The binder covers a largely helical surface of the bacterial sporulation initiation phosphotransferase F, where aliphatic and aromatic side chains lie among acidic, basic and amide groups. It is a minibinder of 90 residues that lays its second helix across this surface, with its first and third helices contributing at the edges. All structures and binding outcomes described here are computed, and none comes from an experiment.

Target sequence: MKTMRLLVVDDEENIRFLFKEELEEEGYEVDLASSGLEALSRIKESPYDLVVLDIKMPGMSGIQTLTEIKNTNKDLPVILCSAYGEFKQDFTSWVSDGYVVKSADTSELKQTIRSILGKT

Starting binder sequence: MSEKEKAQKRKKLAEKYMKKYGIKGEEAKLVEFYVFLGKLLVEEVKDENGGKLSKKDKENIIKEVENLMKGRPEEIRKAVIDFVEEYMEQ

The two are predicted to dock like this:
């Protein structure tokens, strides 16, 4: 049985640790990155099955990171976590593989991850 | 204005500029991708500045959106930039 390996990218330490704990409890192997630059470095060094990416990080790095991932790793699923729920209506699957409104309740994030990885 | 009306307005604005530059098919998907990212960037900068965009904020947003599209066809870049400029004024 293959353990799926996730990368969680968020500049907030408390969020990174919350997501790591919650997702490891689900049986995933979880690595963390505190910035887009660190995320790209980790992806270059190791294979991941999915990236959870906070879009709101200092200096636009979340948006730039998504673009770089899709340009260089087009088959790597990315879930965007965003405070901007209003754009969920604008979201389409070719922008990213999932769009989850950022919340302390990780239920939607977990369900979205299962949906994406169950298809692959 | 309701969230549904706002979403429809954004959709019509993107369609306006795709028509202006003759963009169809797979190129329309690329415009929709960058338009989506541009909207997120505008709102992020607004949130950092108390809901307002200075003239310098707008110039910086356009510069960053141009950087995201480096190497893309000119008509795609023009359509996205026109969208973002008009979006920021609304």
């Amino acid at each position: 049985m293959k353990t799926m390996r996730l990368l969680v990218v968020d500049d907030e330490e408390n969020i990174r640790f919350l997501f790591k704990e919650e997702l490891e409890e689900e049986g995933y192997e979880v690595d963390l990155a505190s910035s887009g630059l660190e995320a790209l470095s980790r992806i270059k060094e190791s294979p991941y099955d999915l990236v959870v990416l906070d879009i709101k990080m200092p200096g636009m790095s979340g948006i730039q990171t998504l673009t770089e991932i899709k340009n260089t790793n087009k088959d790597l699923p990315v879930i965007l976590c965003s405070a901007y729920g209003e754009f969920k209506q604008d979201f389409t699957s070719w922008v990213s593989d999932g769009y989850v409104v950022k919340s302390a309740d990780t239920s939607e994030l977990k369900q979205t991850i299962r949906s994406i990885l169950g298809k692959t | 204005m309701s969230e549904k009306e706002k979403a429809q307005k954004r959709k019509k604005l993107a369609e306006k500029y795709m028509k202006k530059y003759g963009i169809k098919g797979e190129e329309a998907k690329l415009v929709e991708f960058y338009v989506f990212l541009g909207k997120l960037l505008v709102e992020e900068v607004k949130d950092e500045n108390g809901g307002k965009l200075s003239k310098k904020d707008k110039e910086n947003i356009i510069k960053e959106v141009e950087n995201l599209m480096k190497g893309r066809p000119e008509e795609i870049r023009k359509a996205v930039i026109d969208f973002v400029e008009e979006y920021m004024e609304q």

Each variant is built on the best design so far and compared with it. The first combines L41→M and D47→G in the binder's second helix. L41 rests against the target's M60 and I63, while D47 forms a salt bridge with target K56 and a hydrogen bond with target Y84. Predicted affinity is about the same, and the starting design stays. Methionine keeps the leucine's partners, whereas glycine makes no lasting contact, which suggests that the polar links of D47 are dispensable here.

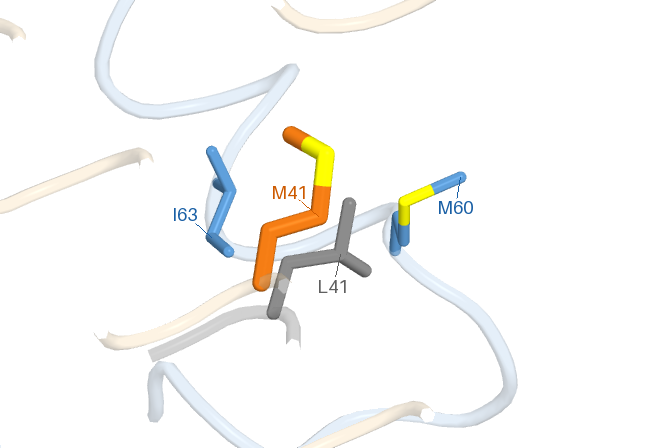
Binder L41→M beside target M60 and I63, with the old side chain gray, the new one orange and target residues blue. Only one of the repeated predictions is pictured each time, with dashes for its possible hydrogen bonds; the text counts only contacts that most of the models share.

The next variant pairs A7→V in the first helix with E64→D in the third. A7 only grazes target Q89 and D90, and E64 lies against target M60 while hydrogen-bonding to target Q64. The predicted effect is negative, and the pair is dropped. No reliable bound arrangement emerges. Valine's low helix propensity or aspartate's shorter reach could be responsible.

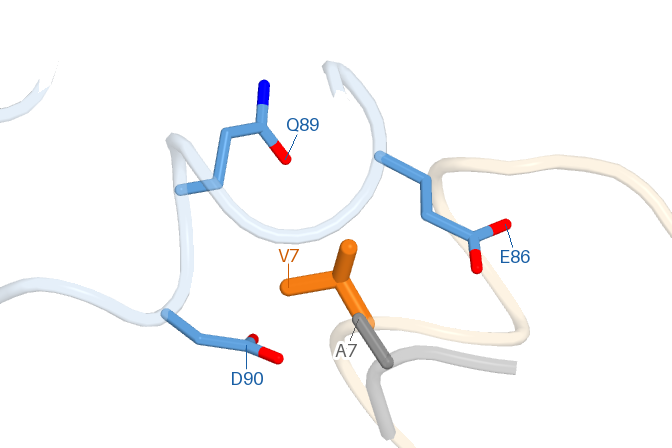
Binder A7→V near target E86, Q89 and D90.

E3→D shortens a first-helix side chain that touches the like-charged target E86. Predicted affinity holds level, so E3 remains. Aspartate still touches E86, and binder R10 gains a salt bridge to that residue. Exchanging one acid for another probably leaves the local chemistry much as it was.

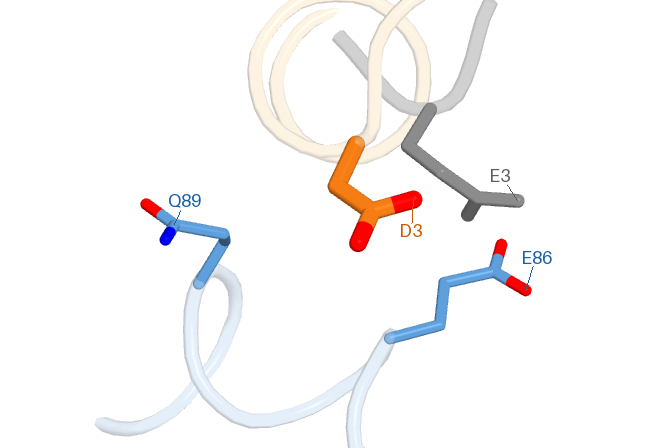
Binder E3→D near target E86 and Q89.

K29→I and E64→S come together. K29, in the second helix, lies against target W94 and makes a backbone hydrogen bond with it, and E64 meets target M60 and Q64. Predicted affinity falls sharply, and neither substitution is kept. The binder cannot be placed with confidence, so contacts do not reveal which change matters.

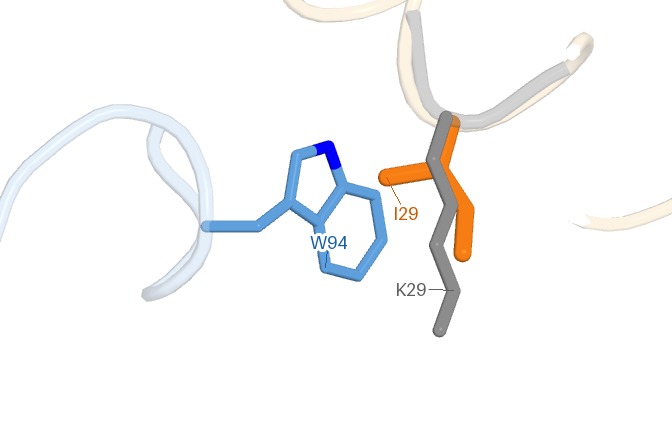
Binder K29→I beside target W94, with the variant overlaid on the earlier design's pose.

Another variant carries E32→K and L68→P. E32 in the second helix touches target W94, and L68 in the third leans on target I63 and Q64. The predicted effect is negative, leaving the starting design in place. The binding geometry is uncertain. Proline lacks the amide hydrogen that a helix relies on and is a plausible cause, although the charge reversal may contribute.

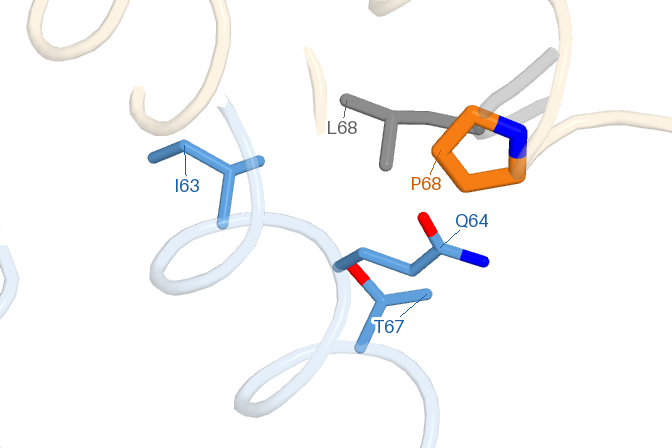
Binder L68→P near target I63, Q64 and T67.

K29→L, made alone, revisits the lysine beside target W94. The fall in predicted affinity is large, and lysine stays. Although no dependable pose is available, a change at this position is evidently enough for a severe predicted loss. Taken with the isoleucine variant, this suggests that a branched hydrocarbon cannot replace the charge or flexible reach of lysine.

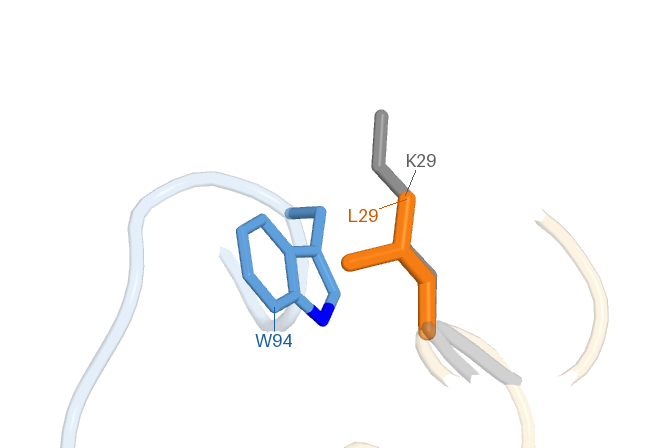
Binder K29→L beside target W94, with the variant superimposed on the earlier design's pose.

R10→N and F36→M alter the first and second helices. R10 touches target F87 and pairs with target D90, while F36 sits among target D90, F91, V95 and Y99. Predicted affinity falls, and both original residues are retained. The modelled complex is too uncertain to interpret, but the loss of either the salt bridge or the aromatic ring could account for the result.

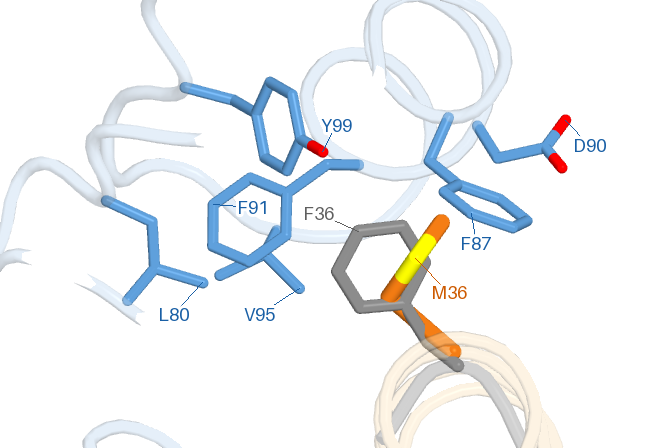
Binder F36→M among target L80, F87, D90, F91, V95 and Y99.

F33→L and E43→P both lie in the second helix. F33 contacts target V95, and E43 rests on target Y84 and F87, with a backbone hydrogen bond to Y84 and its charge close to target E86. The pair has a negative predicted effect and is set aside. No clear pose results. Proline may distort the main binding helix, though a cost from the smaller residue at position 33 cannot be excluded.

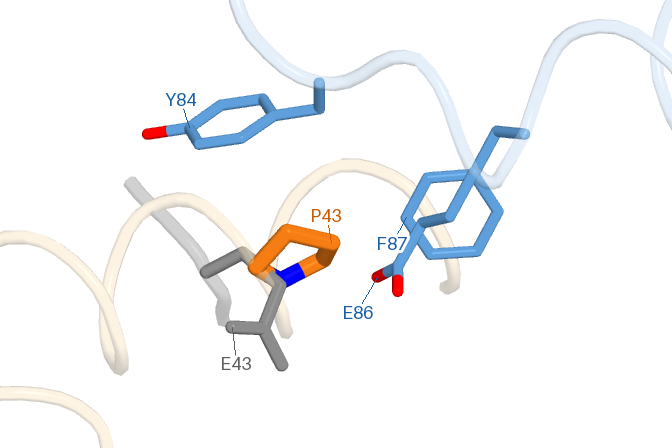
Binder E43→P near target Y84, E86 and F87.

R10→K replaces the arginine next to target F87 and D90, and L41→V trims the leucine on target M60 and I63. Predicted affinity barely moves, so the starting design is still the best so far. Lysine finds no steady partner and valine reaches only I63, while binder L40 also comes into contact with I63. Such adjustments by neighbors may offset the lost interactions.

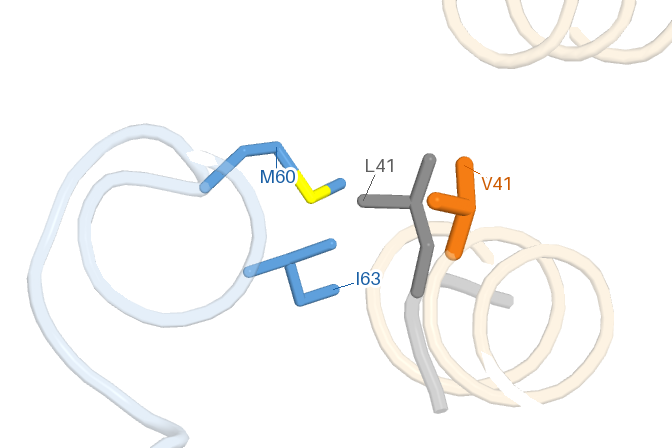
Binder L41→V beside target M60 and I63.

A7→Y is combined with E44→M. A7 hardly reaches target Q89 and D90, and E44, in the second helix, touches target K56 and makes a backbone hydrogen bond with target Y84. Predicted affinity rises, and both substitutions are carried forward. Tyrosine now lies against Q89 and D90, and methionine against K56 and Y84. Elsewhere, binder R72 gains a hydrogen bond to target N71. The ring probably fills space that alanine leaves empty, and methionine may suit the nonpolar parts of its neighbors, but their contributions cannot be separated.

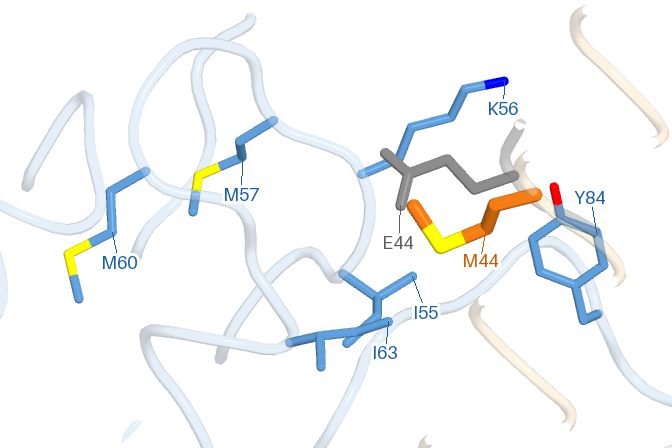
Binder E44→M among target I55, K56, M57, M60, I63 and Y84.

On this background come E3→Y and K39→A. E3 sits near the negative charge of target E86, and K39 in the second helix touches target F87 and forms a salt bridge with target D90. The predicted effect is positive, making this the best design so far. Tyrosine covers target G85 and E86, while alanine keeps the F87 contact without the salt bridge. Binder K6 and R10 now pair with E86, and binder Y7 reaches target W94. Relief of charge repulsion may help, as may the room left by alanine, though neither substitution is tested alone.

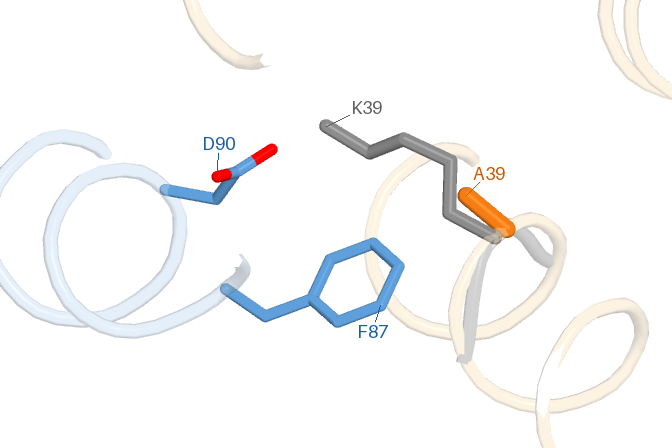
Binder K39→A beside target F87 and D90.

E32→L changes only the glutamate lying against target W94. Predicted affinity rises, and leucine is adopted. It touches the same tryptophan, to which binder Y7 now also makes a hydrogen bond. A nonpolar side chain probably suits the broad indole ring better than a charged one that prefers to stay hydrated.

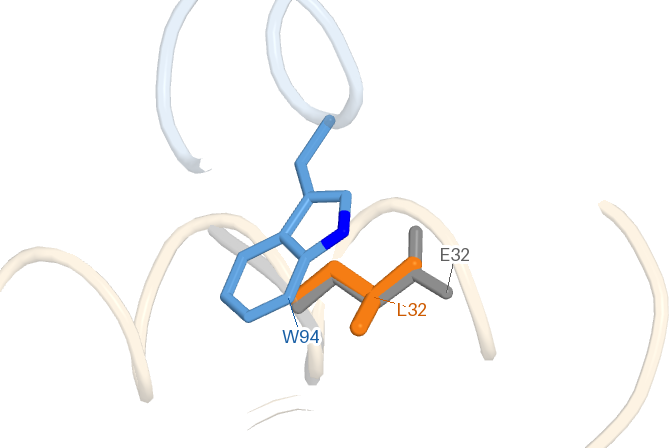
Binder E32→L beside target W94.

F36→Y adds a hydroxyl to a ring that is by now surrounded by target L80, F87, F91, W94 and Y99. The predicted effect is negative, so phenylalanine stays. Tyrosine keeps F91 and W94 but trades the other partners for target D90 and V95, and binder Y7 and K11 lose their hold on W94. The hydroxyl appears to fit poorly in this hydrophobic pocket, shifting the ring and disturbing its neighbors.

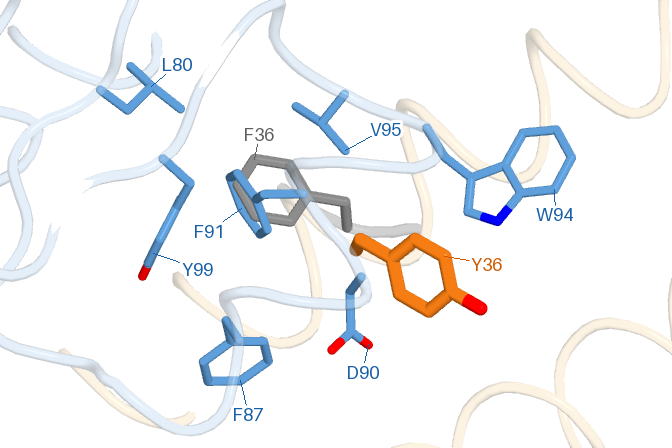
Binder F36→Y among target L80, F87, D90, F91, W94, V95 and Y99.

L32→F puts an aromatic ring in place of the leucine on target W94. The predicted effect is neutral, and leucine is retained. Phenylalanine touches the same residue, suggesting that nonpolar cover is sufficient here and a ring adds little.

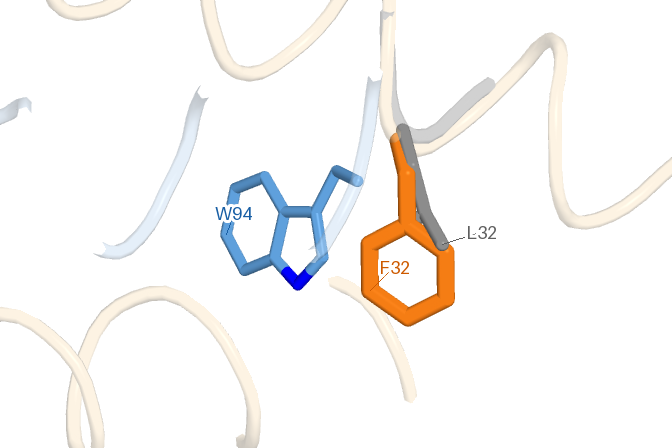
Binder L32→F beside target W94.

Y3→H and E64→M change the tyrosine on target G85 and E86 and the glutamate on target M60. Predicted affinity is essentially unchanged, and neither is taken up. Both new residues keep the same partners. Histidine may serve as tyrosine does, offering a ring with no negative charge, while methionine brings no evident benefit in this pairing.

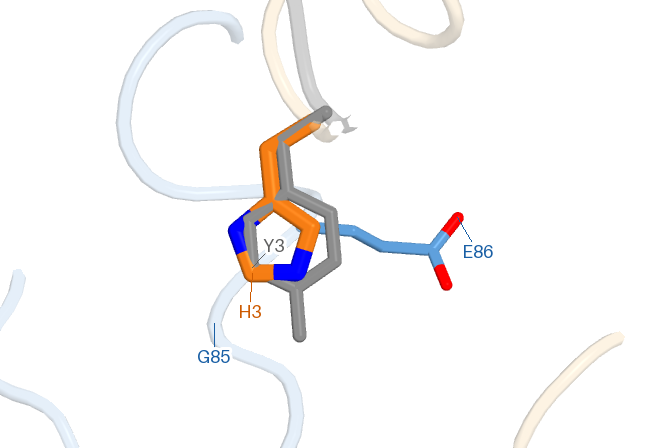
Binder Y3→H beside target G85 and E86.

F33→S substitutes a small polar residue for a ring that now spans target L66, T67, K70 and V95. Predicted affinity falls steeply, and the substitution is rejected. Serine only brushes target W94 and V95, probably leaving a broad patch of the surface uncovered.

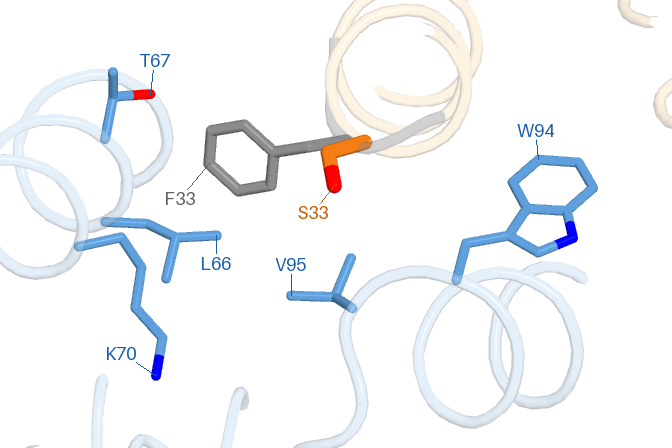
Binder F33→S near target L66, T67, K70, W94 and V95.

The best design overall carries E3→Y, A7→Y, E32→L, K39→A and E44→M. Its predicted binding is far better than that of the starting design, and its interface is modelled with confidence.

Final binder sequence: MSYKEKYQKRKKLAEKYMKKYGIKGEEAKLVLFYVFLGALLVEMVKDENGGKLSKKDKENIIKEVENLMKGRPEEIRKAVIDFVEEYMEQ

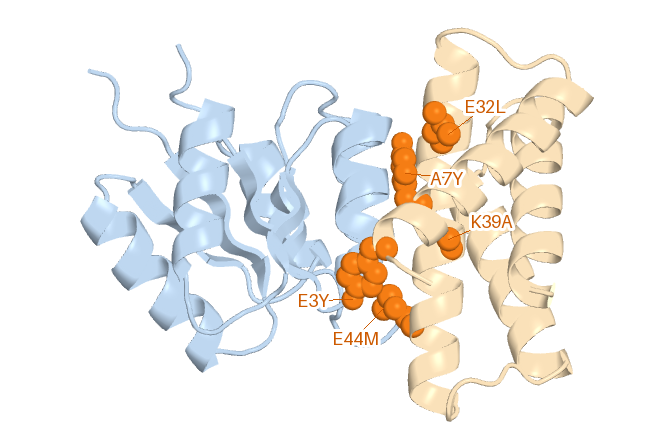
The whole final complex, with the target pale blue, the binder pale orange and side chains that differ from the start as orange spheres.

For this target, the predictions favor an unbroken second helix with a hydrophobic face. Binder F33 spreads over target L66, T67, K70 and V95, binder F36 fills the aromatic pocket around target F87, F91 and Y99, and binder L37, L40 and L41 extend the nonpolar strip. Position 32 does best with a nonpolar residue against target W94, either leucine or phenylalanine, whereas position 29 favors lysine over the branched hydrocarbons tried.

Around this core, on evidence from paired substitutions, the predictions favor a ring without negative charge at binder position 3, tyrosine at 7, alanine at 39 and methionine at 44, with basic residues of the first helix facing target E86 and D90. Binder positions 41 and 47 appear tolerant. The changes to avoid are a small polar residue at 33, a hydroxyl on the ring at 36, an aliphatic residue at 29 and, less certainly, an acid facing target E86 or a proline within a contacting helix.